# Mutating a nanobody against a bacterial acyltransferase

The target, a bacterial acyltransferase: MVIPIIPFSNLRVQCYRWCGYKIGRHTFIGMRCYLDDMCYDLIEIGENVTISYGVFFACHGRKQGHNRIIIKDGAYIGMNSSIISRREEGLIIGKEAIVGACSLVNRSVPDNKTVVGVPAKELNAVLHGNK

The starting nanobody, numbered sequentially along its chain: EVQLVESGGGLVQPGGSLRLSCAASGFTFSNAVMAWFRQAPGKEREGVSGINKSIGKTYYADSVKGRFTISSDNAKNTVYLQMNSLRPEDTAVYYCARIVPGSSGGFPYILHIYWGKGTLVTVSS

A model of the two together, with the target as the first chain:
Amino acid sequence: MVIPIIPFSNLRVQCYRWCGYKIGRHTFIGMRCYLDDMCYDLIEIGENVTISYGVFFACHGRKQGHNRIIIKDGAYIGMNSSIISRREEGLIIGKEAIVGACSLVNRSVPDNKTVVGVPAKELNAVLHGNK
Amino acid sequence: EVQLVESGGGLVQPGGSLRLSCAASGFTFSNAVMAWFRQAPGKEREGVSGINKSIGKTYYADSVKGRFTISSDNAKNTVYLQMNSLRPEDTAVYYCARIVPGSSGGFPYILHIYWGKGTLVTVSS
């Protein structure tokens, strides 16, 4: 049984696009998210991504340069999670990856993997059937 | 205090033209993200056109591309929407908006949209 997520207003995502962020089609961005507007061109969000309520993105630290965050197609970022790129290699959340709610992600997440916690870590591969 | 005052709406025949103006005050205009939205009766408010002055880009909804042109004048703190080749489906209340993406030093650090009062555009025979 699949109940499609009813599209919320595209207004919010369109506002972000017009602020310069690269955001793919069919992507949802929940309310109360923070996208680091000092780094609008370093944040890329793919197609069919779900960014839940209250997610925080940061591309920079106090003394470090600006570092890229890429959210690949189909990724799901759980509510109130923080995605923080402080390393020169940047941070990639892979295709269809899942970030559990209230997680701190400071390292890239491989395609199709689930991470949770503070700091976020991969769930055991034995759970792969449940994503 | 952010204030946005639209003007220039009215009744026009299909194929006609109108120019909307939005006088802005209460914020730094030269690097702002400004936009026009519209809301027809019984429909959700939708984006029409935007201008991101900090990066020098303009944006258009597919339904108005090629017919509408957004522009601004820093000396007058004013955003314009030139609407040509108007169609009955362009009938709506048009709103000027200022879009603040969140980290501009204000709290909370979330997306904010400041709206004008709106100006009615009616395209009818």

All structures and binding changes described here are computed predictions, not measurements.

1. How should the binder's G50F variant rank in predicted binding against the reference, meaning the best design so far?

Result: Far below the reference, here the starting nanobody. G50, in CDR2, only grazes target W18, and with phenylalanine the binder cannot be placed reliably on the target. There may be no room for a ring so near the tryptophan.

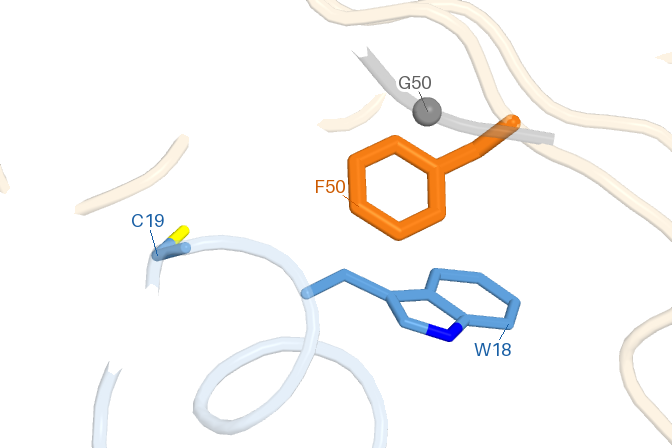
G50F with target W18 and C19, showing the old side chain in gray, the new one in orange and target residues in blue. Each close-up shows one of several predicted models, with close polar atoms joined by dashes; the text goes by what most predictions agree on, which may be fewer bonds.

2. If G102V were the only difference from the reference, would predicted binding remain the same?

Result: No, it would decrease sharply. G102, in CDR3, makes only faint contact with target Y34 and D37, yet the valine variant has no dependable pose. The loop may need a backbone shape that glycine adopts more easily than branched valine.

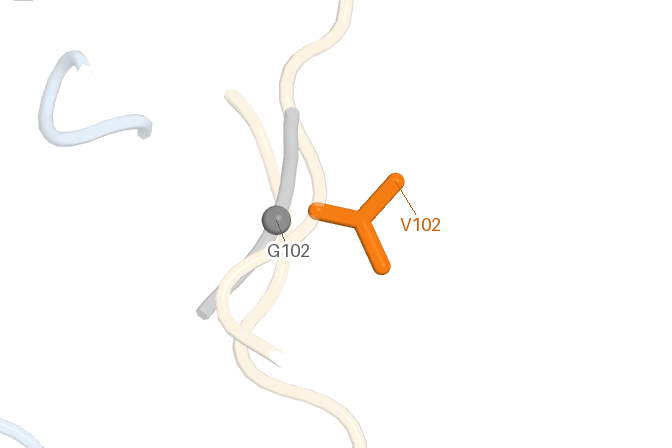
G102V laid onto the earlier design's pose, with no target residue close enough to draw.

3. What is N52M predicted to do to binding?

Result: It impairs predicted binding severely. N52, in CDR2, hydrogen-bonds to the backbone of target W18 and C19. Methionine is longer and its side chain cannot donate a hydrogen bond, which may explain why no convincing complex emerges.

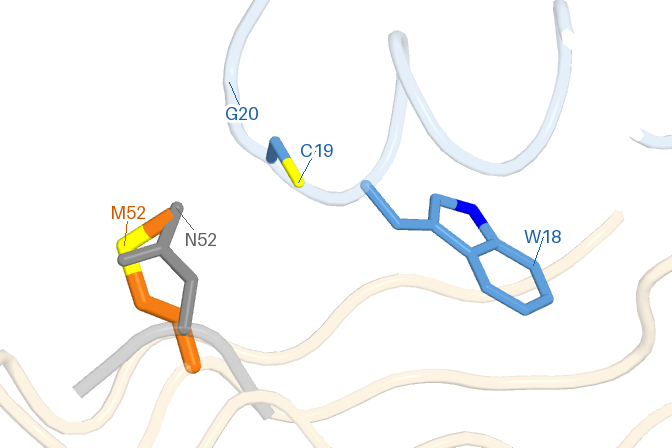
N52M with target W18, C19 and G20.

4. Were the binder to carry I55D, Y109M and L111D, how would it fare against the target?

Result: Likely far worse than the reference. Before mutation, I55 in CDR2 rests against target Y40. In CDR3, Y109 meets target Y34, and L111 lies against target R12, C15 and Y16. The variant's placement is uncertain. Burying charged aspartates at hydrophobic contacts is plausibly costly, but this round cannot apportion the loss among its mutations.

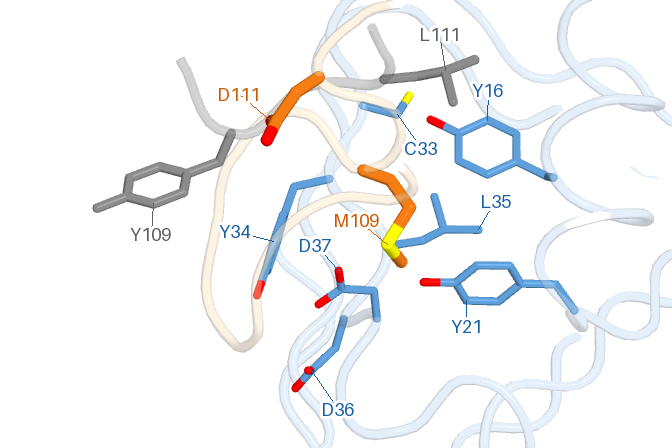
Y109M and L111D laid onto the earlier design's pose, with target residues including Y16, Y21, Y34 and D37.

5. Where should a variant with Y59W, P101I and I110Y rank in predicted binding?

Result: Far below the reference. In CDR2, W59 keeps the contact with target W18 and adds R17. In CDR3, I101 reaches target Y16 and Y21 as well as C19 and D37, while Y110 trades target R32 for Y34. Further contacts appear elsewhere, but the backbone of binder S103 loses its hydrogen bond to target D37. The bulkier residues may distort CDR3 enough to outweigh the added packing.

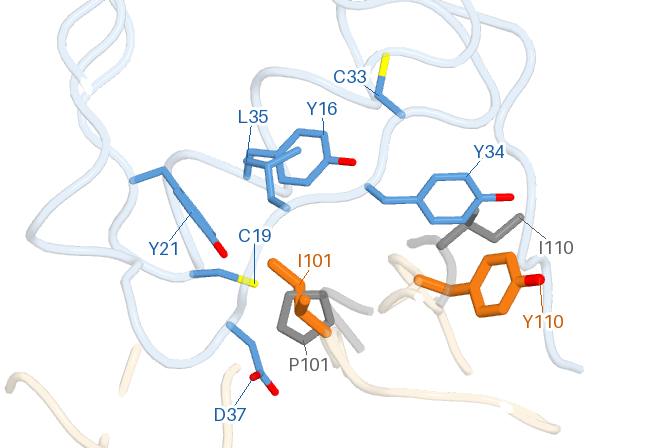
P101I and I110Y with target residues including Y16, C19, Y21, Y34 and D37.

6. If S104G, I110P and L111V were the only differences, would predicted binding stay the same?

Result: No, it would decrease. All lie in CDR3. Position 104 still brushes target D37, and position 110 still meets target R32. V111 keeps target Y16 but loses R12 and C15, while binder F37 gains target W18. Valine's shorter reach could be responsible, as could the effect of glycine and proline on loop flexibility.

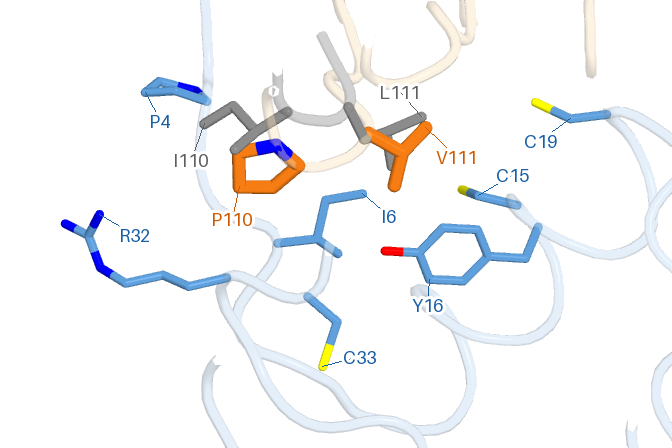
L111V and I110P with target residues including C15, Y16 and R32.

7. What effect is I55L expected to have on binding?

Result: It leaves predicted binding about unchanged. Leucine sits against target Y40 as isoleucine does, and framework residue F37 picks up target W18. This CDR2 site seems to accept either hydrophobic shape. With no clear gain, the mutation is not kept.

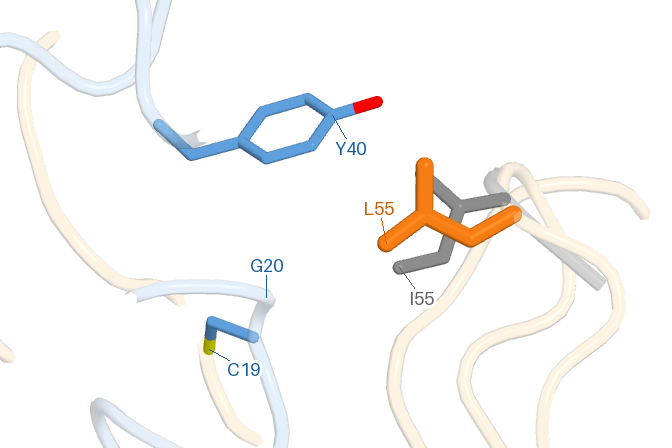
I55L with target C19, G20 and Y40.

8. Were the binder to carry V33A, how would it fare relative to the reference?

Result: Likely much worse. V33, in CDR1, presses against target C19, and the alanine variant finds no reliable pose. Trimming the side chain probably leaves a gap beside the largely nonpolar cysteine.

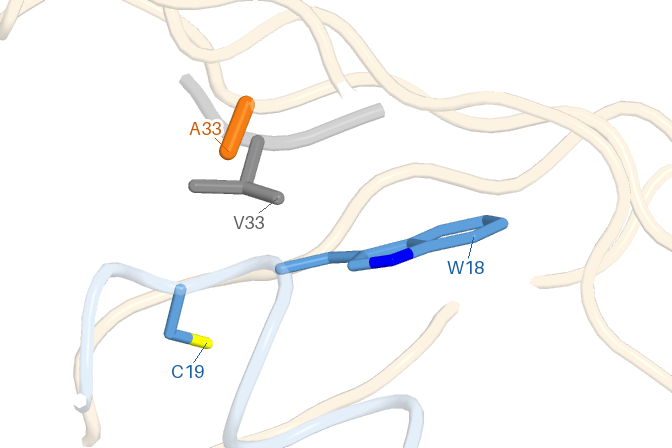
V33A with target W18 and C19.

9. How should N52P rank against the reference in predicted binding?

Result: Below the reference. Proline touches target W18, but the asparagine's hydrogen bonds to the target backbone at W18 and C19 are gone. As in round 3, the missing donor is a likely cause. The drop is smaller here, perhaps because compact proline fits more easily than methionine.

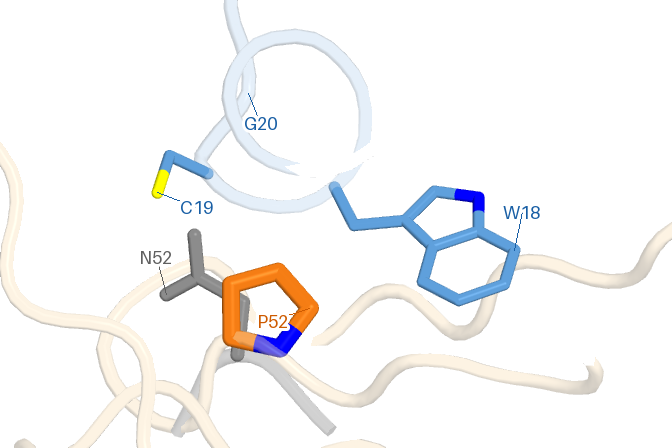
N52P with target W18, C19 and G20.

10. With I99V as the only difference, would predicted binding hold steady?

Result: No, it would fall steeply. I99, in CDR3, lies against C15 and C19, a turn apart on a target helix. Valine is just one carbon smaller, yet the binder no longer has a well-defined placement. The site appears to need isoleucine's full reach.

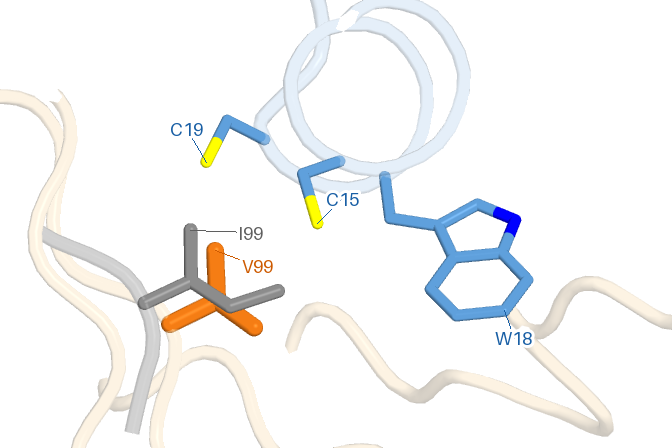
I99V with target C15, W18 and C19.

11. What does I113L do to modelled binding?

Result: It impairs modelled binding, so the starting nanobody remains the reference. I113, in CDR3, contacts target C15. Leucine keeps that contact and adds target I6, but the pose shifts: binder F37 gains target W18, and binder P101 loses target D37. The different branching may nudge the nanobody into a poorer overall fit.

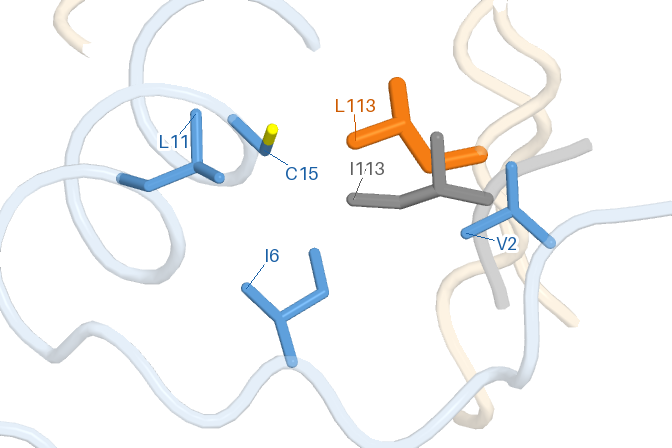
I113L with target V2, I6, L11 and C15.

12. How would a binder carrying I110E fare against the target?

Result: Likely better than the reference, and the variant takes over that role. Like isoleucine, this CDR3 glutamate lies against target R32. Binder L111 and I113 gain target I6, while L111 loses target R12 and the binder's S103 backbone loses its hydrogen bond to target D37. A negative charge beside arginine is a plausible advantage, although the modelled contact is packing rather than a salt bridge.

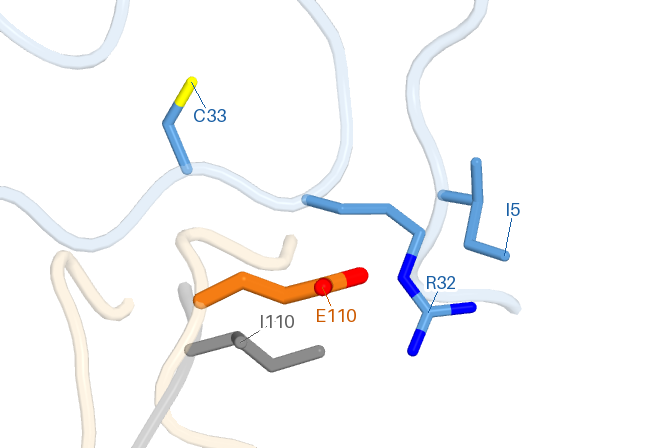
I110E with target I5, R32 and C33.

13. How should a variant with P101I, G102H and E110I rank in predicted binding?

Result: Far below the reference, so E110 stays. Within CDR3, I101 touches target Y16, C19 and Y21 but loses D37. H102 gives up glycine's slight contact with target D37, and position 110 moves from target R32 to Y34. Undoing round 12 probably contributes, and replacing the neighbouring proline and glycine may reshape the loop.

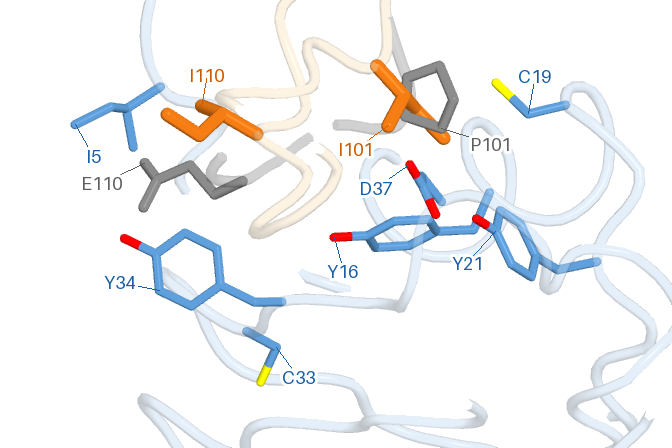
P101I and E110I with target residues including Y16, C19, Y21, Y34 and D37.

14. If N52H, Y59N and S104Y were the only differences from the reference, would predicted binding remain the same?

Result: No, it would increase, and all three mutations join E110 in the reference. In CDR2, H52 loses the hydrogen bond to target W18 but keeps that to the C19 backbone, and also packs against C19. The smaller N59 still touches target W18. In CDR3, S104 of the previous reference hydrogen-bonds to target D37 and touches M38, whereas Y104 has no lasting contact. Binder S103 now hydrogen-bonds to target D37, and binder P108 replaces Y109 against target Y34. Histidine's ability to both donate and pack may help, but no mutation can be credited alone.

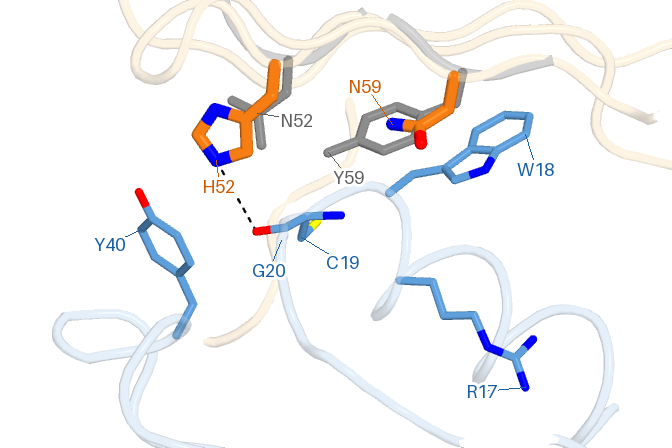
N52H and Y59N with target R17, W18, C19, G20 and Y40.

15. What are N59Q, P101A and Y114Q together predicted to do to binding?

Result: They impair predicted binding greatly and are not kept. Q59, in CDR2, retains target W18 and adds a hydrogen bond to the target's R17 backbone. In CDR3, A101 keeps target C19 but loses Y21 and D37, and position 114 makes no steady contact before or after. Binder I99 and L111 gain target W18 and R12, respectively. Losing proline's packing and rigidity may outweigh these gains, though the other mutations could also contribute.

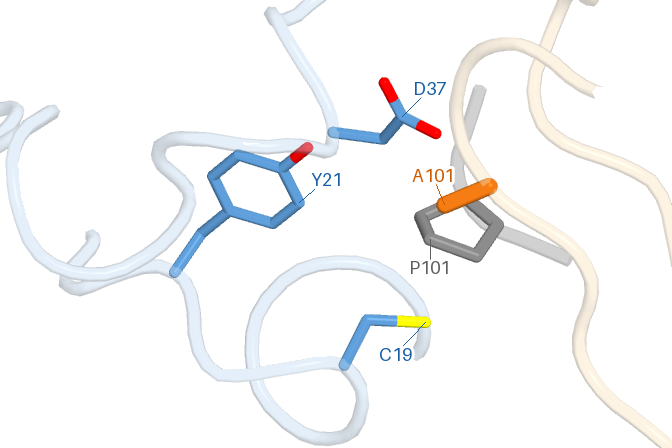
P101A with target C19, Y21 and D37.

The best design overall comes from round 14 and carries N52H, Y59N, S104Y and I110E. It is predicted to bind far better than the starting nanobody, with a confidently modelled interface.

Its sequence: EVQLVESGGGLVQPGGSLRLSCAASGFTFSNAVMAWFRQAPGKEREGVSGIHKSIGKTNYADSVKGRFTISSDNAKNTVYLQMNSLRPEDTAVYYCARIVPGSYGGFPYELHIYWGKGTLVTVSS

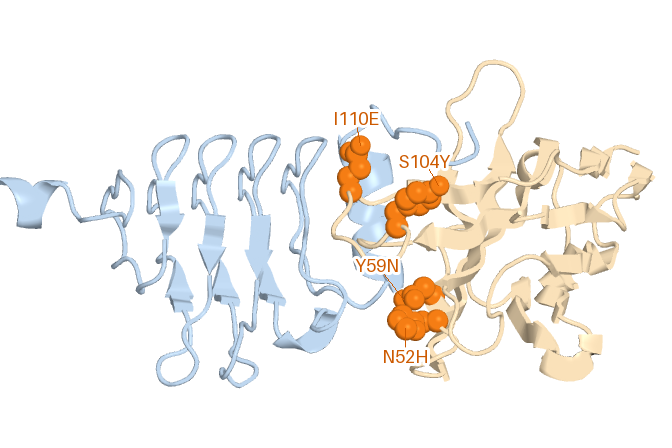
The whole final complex, with the target in pale blue, the binder in pale orange and side chains that differ from the start as orange spheres.

The predictions favor a binder that fits hydrophobic side chains closely around target C15, Y16, W18 and C19. Binder V33, A35, F37, I99, L111 and I113 form this surface. Valine at 33 and isoleucine at 99 and 113 outperform even close relatives, whereas position 55 accepts isoleucine or leucine against target Y40.

Around that core, they favor a hydrogen-bond donor at binder position 52 for the target's C19 backbone, and glutamate at 110, which in the final complex lies against target R32 and hydrogen-bonds to its backbone. The best design also holds target D37 with binder S103, and keeps P101 and G102 in CDR3. Every variant replacing P101 fares far worse, though each carries other mutations too.

The changes to avoid, by these predictions, are added bulk at binder G50 or G102, shorter side chains at 33 or 99, loss of the donor at 52 and, less certainly, a shorter or charged residue at 111. Extra contacts alone do not ensure better predicted binding.